The target was an SMP-30/gluconolactonase/LRE family protein from Hymenobacter, possibly a single domain of it.

Target sequence: MEFTVLKTQQFEDKLLVIYDWMKFPFAGPIRNLYAYSAEGDRLWIAEARRLGDFYTGFVGDGRLIKVATWDCFCCILDPETGEIISSEWTK

The site consisted mostly of loops, including Phe26 to Pro29, Arg49 to Gly52, Trp70, Asp71 and Lys91, together with Trp21 in a helix and Cys72, Phe73 and Trp89 in strands.

Starting antibody Fv: VH: EVQLVESGGGLVQPGGSLRLSCAASGFDLSNYMMHWVRQAPGKGLEWVASIDTYNGDTSYADSVKGRFTISADTSKNTAYLQMNSLRAEDTAVYYCARDFRFAFDYWGQGTLVTVSS VL: DIQMTQSPSSLSASVGDRVTITCRASQSFSYPLAWYQQKPGKAPKLLIYSTSKLYSGVPSRFSGSRSGTDFTLTISSLQPEDFATYYCQQHSHDTYTFGQGTKVEIK

Computed backbone of the complex, before any changes:
Amino acid sequence: MEFTVLKTQQFEDKLLVIYDWMKFPFAGPIRNLYAYSAEGDRLWIAEARRLGDFYTGFVGDGRLIKVATWDCFCCILDPETGEIISSEWTK
Amino acid sequence: EVQLVESGGGLVQPGGSLRLSCAASGFDLSNYMMHWVRQAPGKGLEWVASIDTYNGDTSYADSVKGRFTISADTSKNTAYLQMNSLRAEDTAVYYCARDFRFAFDYWGQGTLVTVSS
Amino acid sequence: DIQMTQSPSSLSASVGDRVTITCRASQSFSYPLAWYQQKPGKAPKLLIYSTSKLYSGVPSRFSGSRSGTDFTLTISSLQPEDFATYYCQQHSHDTYTFGQGTKVEIK
């Protein structure tokens, strides 16, 4: 499957990449946020918040991995695992 | 090929309970959120409950919170709606539906629940 | 919570007419909206998802659009099989809300 990059952000020694959700299968979770090392190795794929939701952009001042979703949630991700530490509805 | 078949509807007295089933075929239930939507005779559509089969989260309309429980058994490819403390205003055709991009792309034909003394 | 005000509640039209149905959201959110068609005794069918995207197998005469909190379903040239009740539906974080429906009848 060919992915299109929507957003990128550096976080410490990692490159975070949000891919275009439209290129993902409709079945199952849309895990469209990837972390890479400086050498280009994939470190983790972020946990999806919910079936049918997906990440759309990075928010905040960059002190945390803080990411907005299409369903208007803001998720804070564990920088070592990509797991969701917290999520809050922002509307 | 995708099919949803509801069952378990019937006549029940106020305060009673019913358990609805939604048997899915043609897709893996573990890959889609599932919903229950009801329609009172001659009335519009009302969302009832949802379950995220990936993370287990559930949500309910205010009108049914504390009385209804949505669940899923992915090994049987079936979703359920446990309805307790039924009231006359719960009388409706109950549909199960599959999530598609925050919309409902496949629906069953519905099962009628009648709550009457 | 989001309320959807759908208008008109009913309308009469002839085959070939351009038909417009509107849903207004009670709050200004950037949530997707869906449109459904329902015929008597049948389950609803999805027409439009994500505000303007045509669901697979739905004729191209159906279209959806948005202006602020106003969402519109348009049928460019009404066909005999389009006489039905239409519902809008919006999602808000963990809840779903339907409009009250618009019945499209033959004139």
């Amino acid at each position: 499957m060919e992915f299109t990059v929507l957003k990128t952000q550096q976080f410490e020694d990692k490159l975070l990449v949000i891919y275009d959700w439209m290129k993902f299968p409709f079945a199952g979770p849309i895990r469209n946020l990837y972390a890479y090392s400086a050498e280009g190795d994939r470190l983790w794929i972020a946990e999806a918040r919910r079936l049918g939701d997906f990440y759309t952009g990075f928010v905040g001042d960059g002190r945390l991995i803080k990411v907005a979703t299409w369903d208007c949630f803001c998720c804070i991700l564990d920088p070592e695992t990509g797991e969701i530490i917290s999520s809050e509805w922002t509307k | 090929e995708v099919q949803l078949v509801e069952s378990g509807g019937g006549l029940v007295q106020p305060g009673g309970s019913l358990r609805l089933s939604c048997a899915a075929s043609g897709f893996d239930l573990s890959n889609y959120m599932m919903h229950w939507v009801r329609q009172a005779p001659g009335k519009g559509l009302e969302w009832v409950a949802s379950i995220d089969t990936y993370n287990g989260d559930t949500s309910y309309a205010d009108s049914v919170k504390g009385r209804f429980t949505i669940s899923a058994d992915t090994s049987k490819n079936t979703a359920y709606l446990q309805m307790n403390s039924l009231r006359a205003e719960d009388t409706a055709v109950y549909y199960c539906a599959r999530d598609f991009r925050f919309a409902f792309d496949y629906w069953g034909q519905g099962t009628l629940v009648t709550v009457s003394s | 919570d989001i309320q959807m005000t759908q208008s008109p509640s009913s309308l009469s039209a002839s085959v070939g007419d351009r038909v417009t149905i509107t849903c207004r959201a009670s709050q200004s959110f950037s949530y997707p909206l869906a449109w459904y068609q329902q015929k008597p005794g049948k389950a609803p069918k999805l027409l439009i998802y994500s505000t303007s995207k045509l669901y697979s197998g739905v004729p191209s005469r159906f279209s959806g659009s948005r202006s602020g909190t106003d969402f519109t379903l348009t049928i460019s040239s009404l066909q005999p099989e389009d006489f039905a009740t239409y519902y809008c539906q919006q999602h808000s974080h963990d809840t779903y809300t339907f409009g009250q429906g618009t019945k499209v009848e033959i004139k």

Binder residues carry the prefix H: (heavy chain) or L: (light chain) and are numbered sequentially along each chain; unprefixed residues belong to the target. All structures and binding effects were computed, and confirming them would take experiments.

Design 1 made the change L:p.Ser92Gly in CDR-L3, and predicted affinity fell relative to the start. The serine had only grazed Trp89, and the variant could not be placed reliably on the target. So little contact hardly explained the loss, though glycine may have loosened the loop.

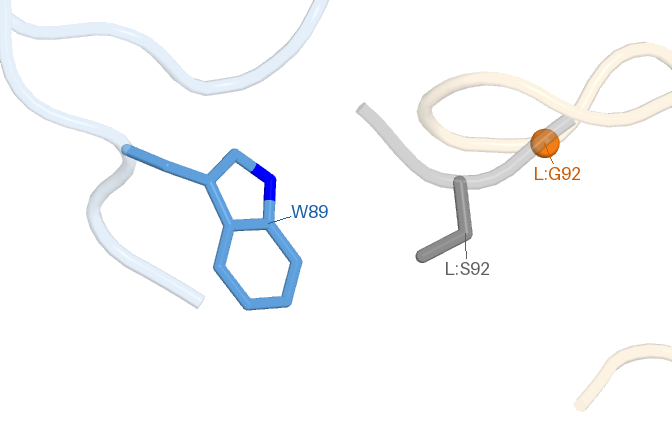
L:p.Ser92Gly near Trp89, with the old side chain in gray, the new in orange and target residues in blue. Each close-up shows one of several predicted models, with close polar atoms joined by dashes; the text goes by what most predictions agree on, which may be fewer bonds.

Design 2, L:p.Phe29Met/L:p.His91Asp, was expected to be a weaker binder than the start. L:Phe29 had rested against Trp89 and Lys91, while L:His91 had hydrogen-bonded to Asp71. No dependable complex emerged. Aspartate could have repelled Asp71, but the two changes were not separated.

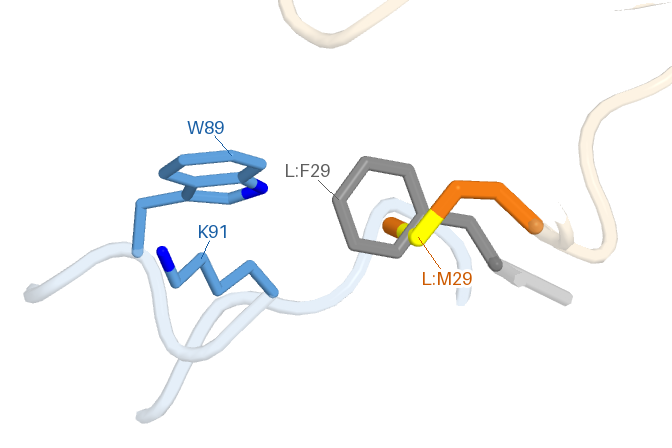
L:p.Phe29Met beside target Trp89 and Lys91.

With H:p.Asp52Asn in CDR-H2, design 3 was less likely to bind than the start, by the model. The aspartate had lain against Arg50 and Leu51 and hydrogen-bonded to the Leu51 backbone. The asparagine's placement was uncertain. As it is similar in size but neutral, negative charge near Arg50 may have mattered.

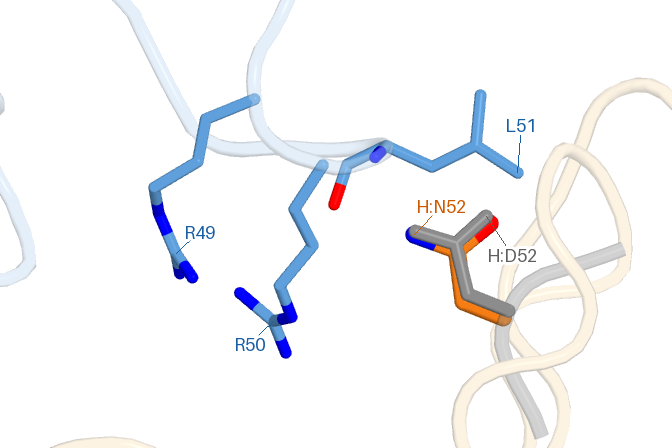
H:p.Asp52Asn with target Arg49, Arg50 and Leu51.

Design 4 introduced H:p.Asp99Glu in CDR-H3, and predicted affinity rose sharply. Aspartate had scarcely reached Arg50, whereas glutamate, one methylene longer, formed a salt bridge with it. That pairing apparently outweighed the contacts lost elsewhere: H:Arg101 with Trp21, L:Phe29 with Trp89, and L:Tyr31 with Cys72. This became the best design so far, and H:Glu99 was carried forward.

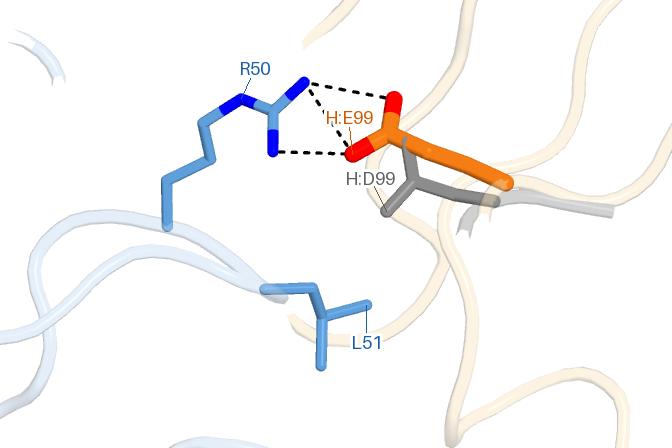
H:p.Asp99Glu beside target Arg50 and Leu51.

Design 5, H:p.Met33Asp/L:p.Pro32Met, was expected to be a much weaker binder than design 4. H:Met33 had contacted Arg50 and Leu51, and L:Pro32 had sat against Trp70; the new contacts could not be established. Burying a carboxylate beside Leu51 or losing proline's rigidity in CDR-L1 could each have been costly.

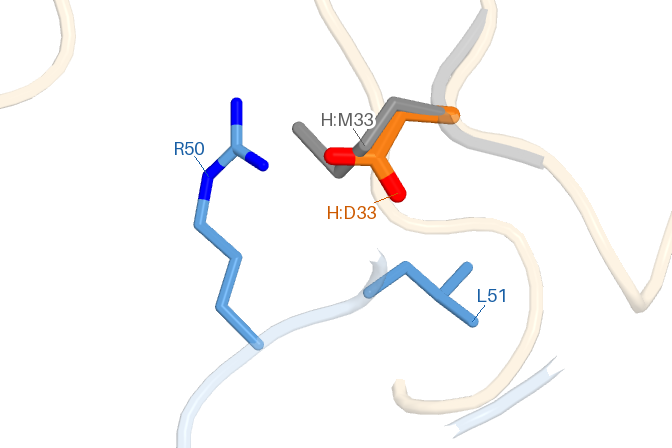
H:p.Met33Asp, overlaid on the earlier design's pose, with target Arg50 and Leu51.

In design 6, H:p.Arg101Val/L:p.His93Leu, predicted affinity fell far below that of design 4. Valine still met Phe26, and leucine still met Phe73 and Trp89, so the contacts left the drop unexplained.

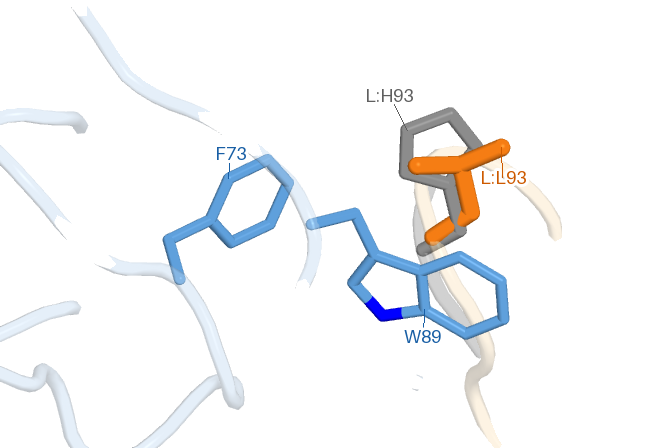
L:p.His93Leu beside target Phe73 and Trp89.

Design 7, L:p.Tyr31Phe/L:p.His93Tyr, was expected to be a stronger binder than design 4. There, L:Tyr31 had only brushed Trp89 and Lys91; phenylalanine, lacking the hydroxyl, settled against both and against Cys72. L:Tyr93 kept histidine's partners, Phe73 and Trp89, and its larger ring plausibly suited this aromatic patch. Both changes were kept, making this the best design so far.

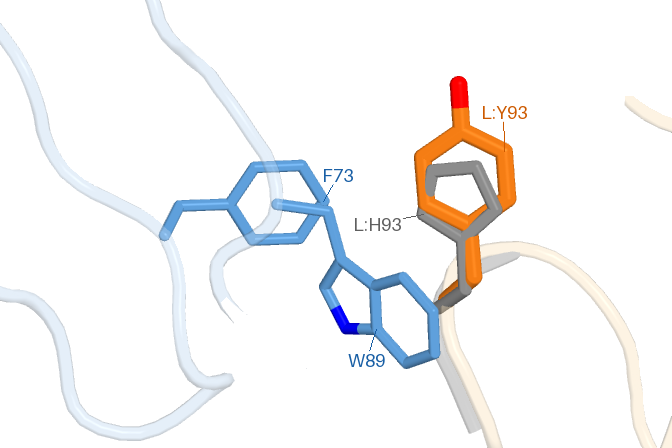
L:p.His93Tyr with target Phe73 and Trp89.

Design 8 combined L:p.Phe29Leu/L:p.Tyr96Lys and was far less likely to bind than design 7, by the model. The hydrogen bond from L:Tyr96 to Arg50 gave way to a positive charge close to that arginine. Leucine retained little of the contact with Lys91, and L:Phe31 lost Trp89 and Lys91, although H:Phe102 gained Gly52. Charge repulsion was a likely contributor, but it could not be separated from the looser packing.

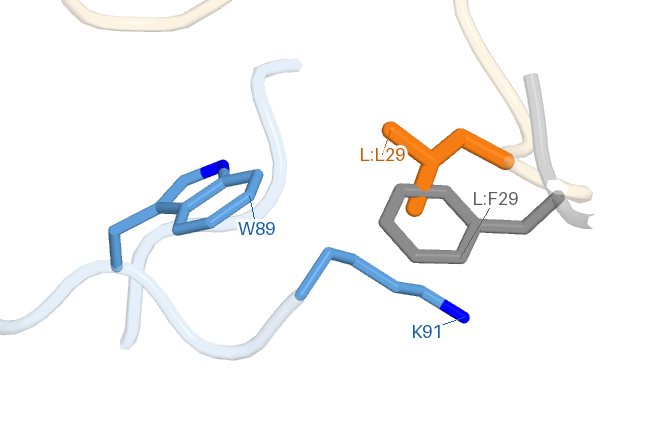
L:p.Phe29Leu near target Trp89 and Lys91.

H:p.Met33Val in CDR-H1, design 9, left predicted affinity about the same. The shorter valine kept Leu51 but no longer reached Arg50, while H:Phe102 picked up Gly52. Hydrophobic contact with Leu51 may have been all this position needed. Design 7 remained the best design so far.

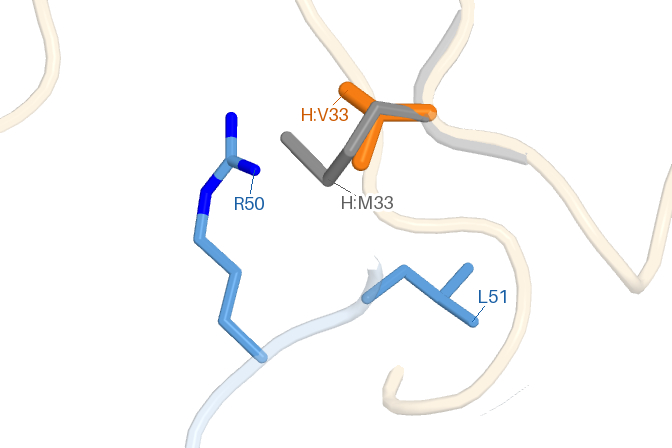
H:p.Met33Val beside target Arg50 and Leu51.

Design 10 made the reversion L:p.Tyr93His, and predicted affinity fell. Both rings contacted Phe73 and Trp89, so the difference may have lain in tyrosine's broader surface. This single change showed that L:Tyr93 contributed to design 7's predicted affinity, leaving the share of L:Phe31 open.

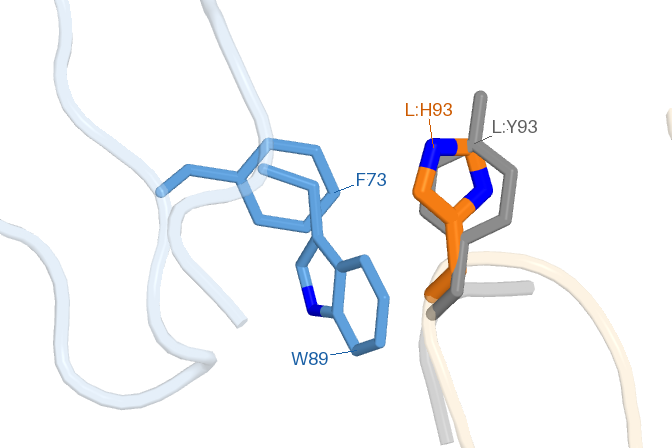
L:p.Tyr93His with target Phe73 and Trp89.

Design 11, H:p.Tyr54Leu/L:p.Pro32Ile, was expected to be a weaker binder than design 7. Leucine preserved tyrosine's contacts with Pro29 and Leu51, and isoleucine pressed against Trp70, which proline had only skimmed in design 7. However, the neighboring L:Phe31 lost Trp89 and Lys91, suggesting that a local gain came at a cost next door.

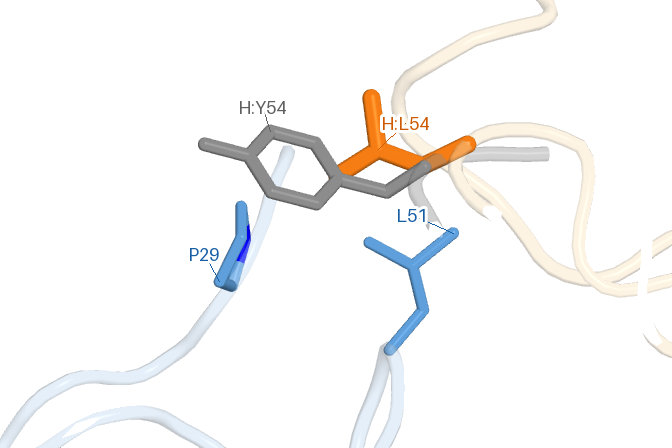
H:p.Tyr54Leu beside target Pro29 and Leu51.

With H:p.Asn31Gln in CDR-H1, design 12 was about as likely to bind as design 7, by the model. Either residue lay against Ala27 and Gly28 and made a backbone-to-backbone hydrogen bond with Gly28, which probably explained why side-chain length mattered little. The change was not kept.

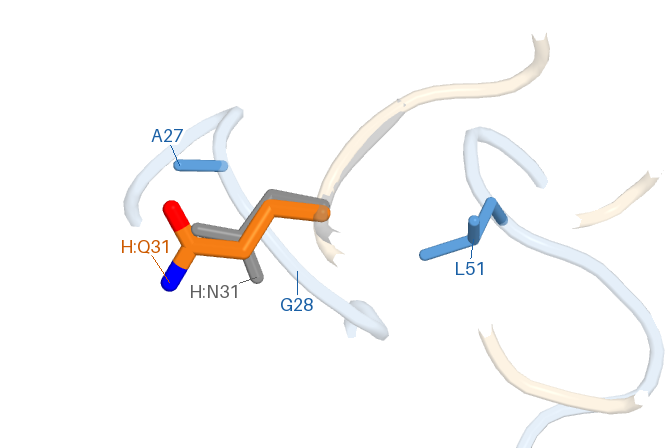
H:p.Asn31Gln with target Ala27, Gly28 and Leu51.

Design 13 carried H:p.Tyr32Leu/L:p.Tyr96Phe, and predicted affinity fell steeply against design 7. Leucine kept Ala27 and added Phe26, and new contacts joined H:Arg98 to Phe26, H:Phe102 to Gly52 and L:His91 to Asp71. But L:Phe96, without a hydroxyl, could not hydrogen-bond to Arg50, and H:Asp52 lost its bond to the Leu51 backbone. The added packing seemingly could not replace these polar interactions.

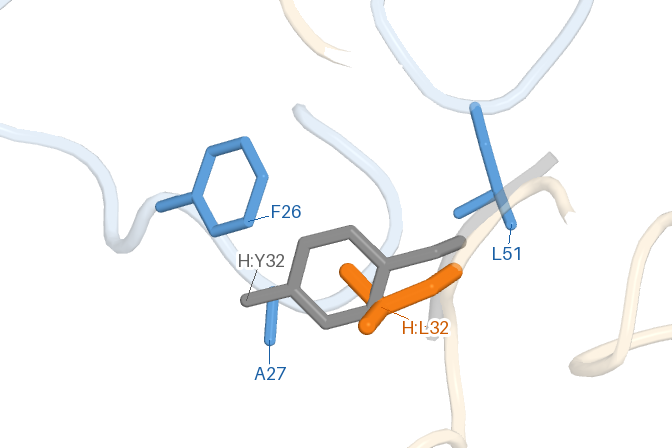
H:p.Tyr32Leu near target Phe26, Ala27 and Leu51.

Design 14, H:p.Glu99Gln/L:p.Tyr93Phe, was expected to be a far weaker binder than design 7. Glutamate had paired with Arg50, and tyrosine had rested on Phe73 and Trp89; the variant yielded no trustworthy arrangement. Neutral glutamine cannot form a salt bridge, a plausible cause, though the missing tyrosine hydroxyl may also have counted.

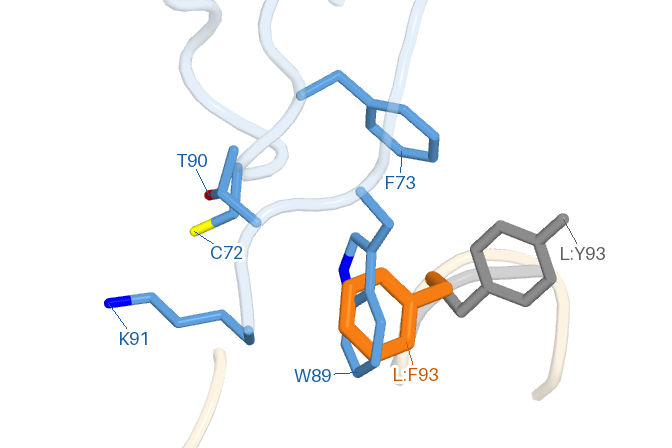
L:p.Tyr93Phe, overlaid on the earlier design's pose, with target Cys72, Phe73, Trp89, Thr90 and Lys91.

H:p.Phe102Tyr in CDR-H3 made design 15 much less likely to bind than design 7, by the model. Phenylalanine had nestled against Arg50, Trp70 and Asp71, and tyrosine lost the Trp70 contact. The added hydroxyl may have been hard to accommodate, displacing the ring.

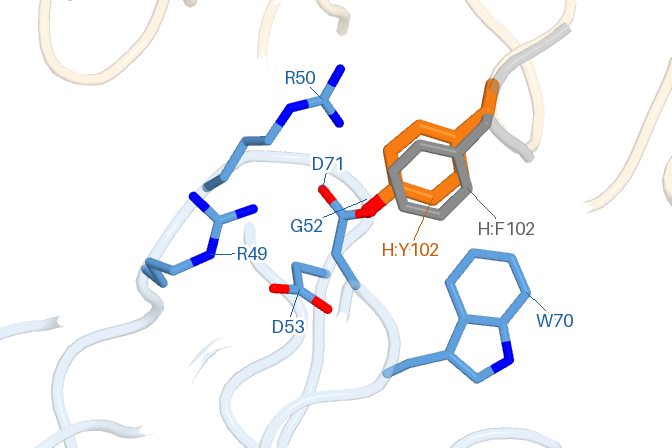
H:p.Phe102Tyr among target residues including Arg50, Trp70 and Asp71.

For design 16, H:p.Phe102Met, predicted affinity fell far below design 7's. The ring that had met Arg50, Trp70 and Asp71 was gone, and the methionine could not be positioned with confidence. Together with the tyrosine result, this suggested a preference for a flat, wholly nonpolar side chain.

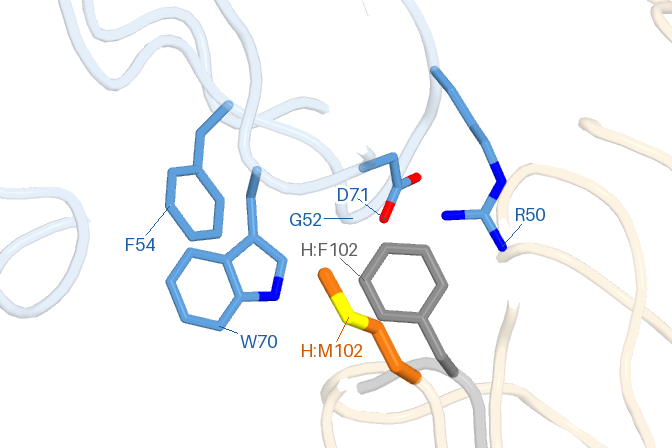
H:p.Phe102Met among target Arg50, Gly52, Phe54, Trp70 and Asp71.

The best design overall was design 7, carrying H:p.Asp99Glu/L:p.Tyr31Phe/L:p.His93Tyr. It was expected to be a much stronger binder than the start, and its interface was modelled with moderate confidence.

Final sequence: VH: EVQLVESGGGLVQPGGSLRLSCAASGFDLSNYMMHWVRQAPGKGLEWVASIDTYNGDTSYADSVKGRFTISADTSKNTAYLQMNSLRAEDTAVYYCAREFRFAFDYWGQGTLVTVSS VL: DIQMTQSPSSLSASVGDRVTITCRASQSFSFPLAWYQQKPGKAPKLLIYSTSKLYSGVPSRFSGSRSGTDFTLTISSLQPEDFATYYCQQHSYDTYTFGQGTKVEIK

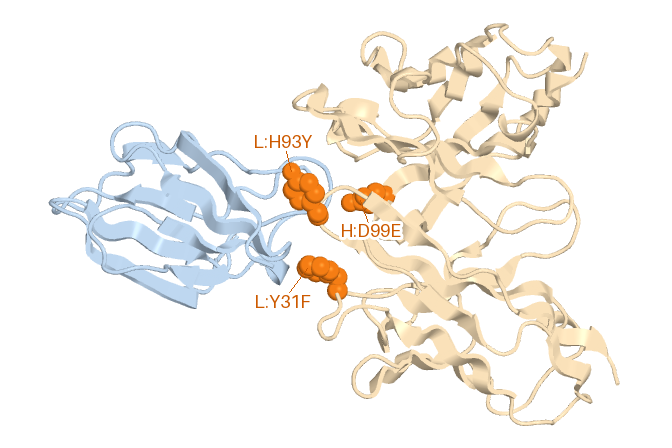
The whole final complex, with the target pale blue, the binder pale orange and side chains that differ from the start as orange spheres.

The predictions favored a binder built around the target's Arg50: glutamate at H:99 for a salt bridge, aspartate at H:52 beside the Leu51 backbone, phenylalanine at H:102 against Arg50, Trp70 and Asp71, and probably tyrosine at L:96 for its hydrogen bond. Around Trp89 they favored aromatic rings, with tyrosine preferred to histidine at L:93, accompanied by phenylalanine at L:31. Valine was tolerated at H:33, as was glutamine at H:31. The predictions argued against shortening H:Glu99, neutralizing H:Asp52, or giving H:102 a hydroxyl or a flexible chain. Paired changes warned, less conclusively, against removing the charge of H:Glu99, placing like charges beside Arg50 or Asp71, and trading hydrogen bonds for extra packing.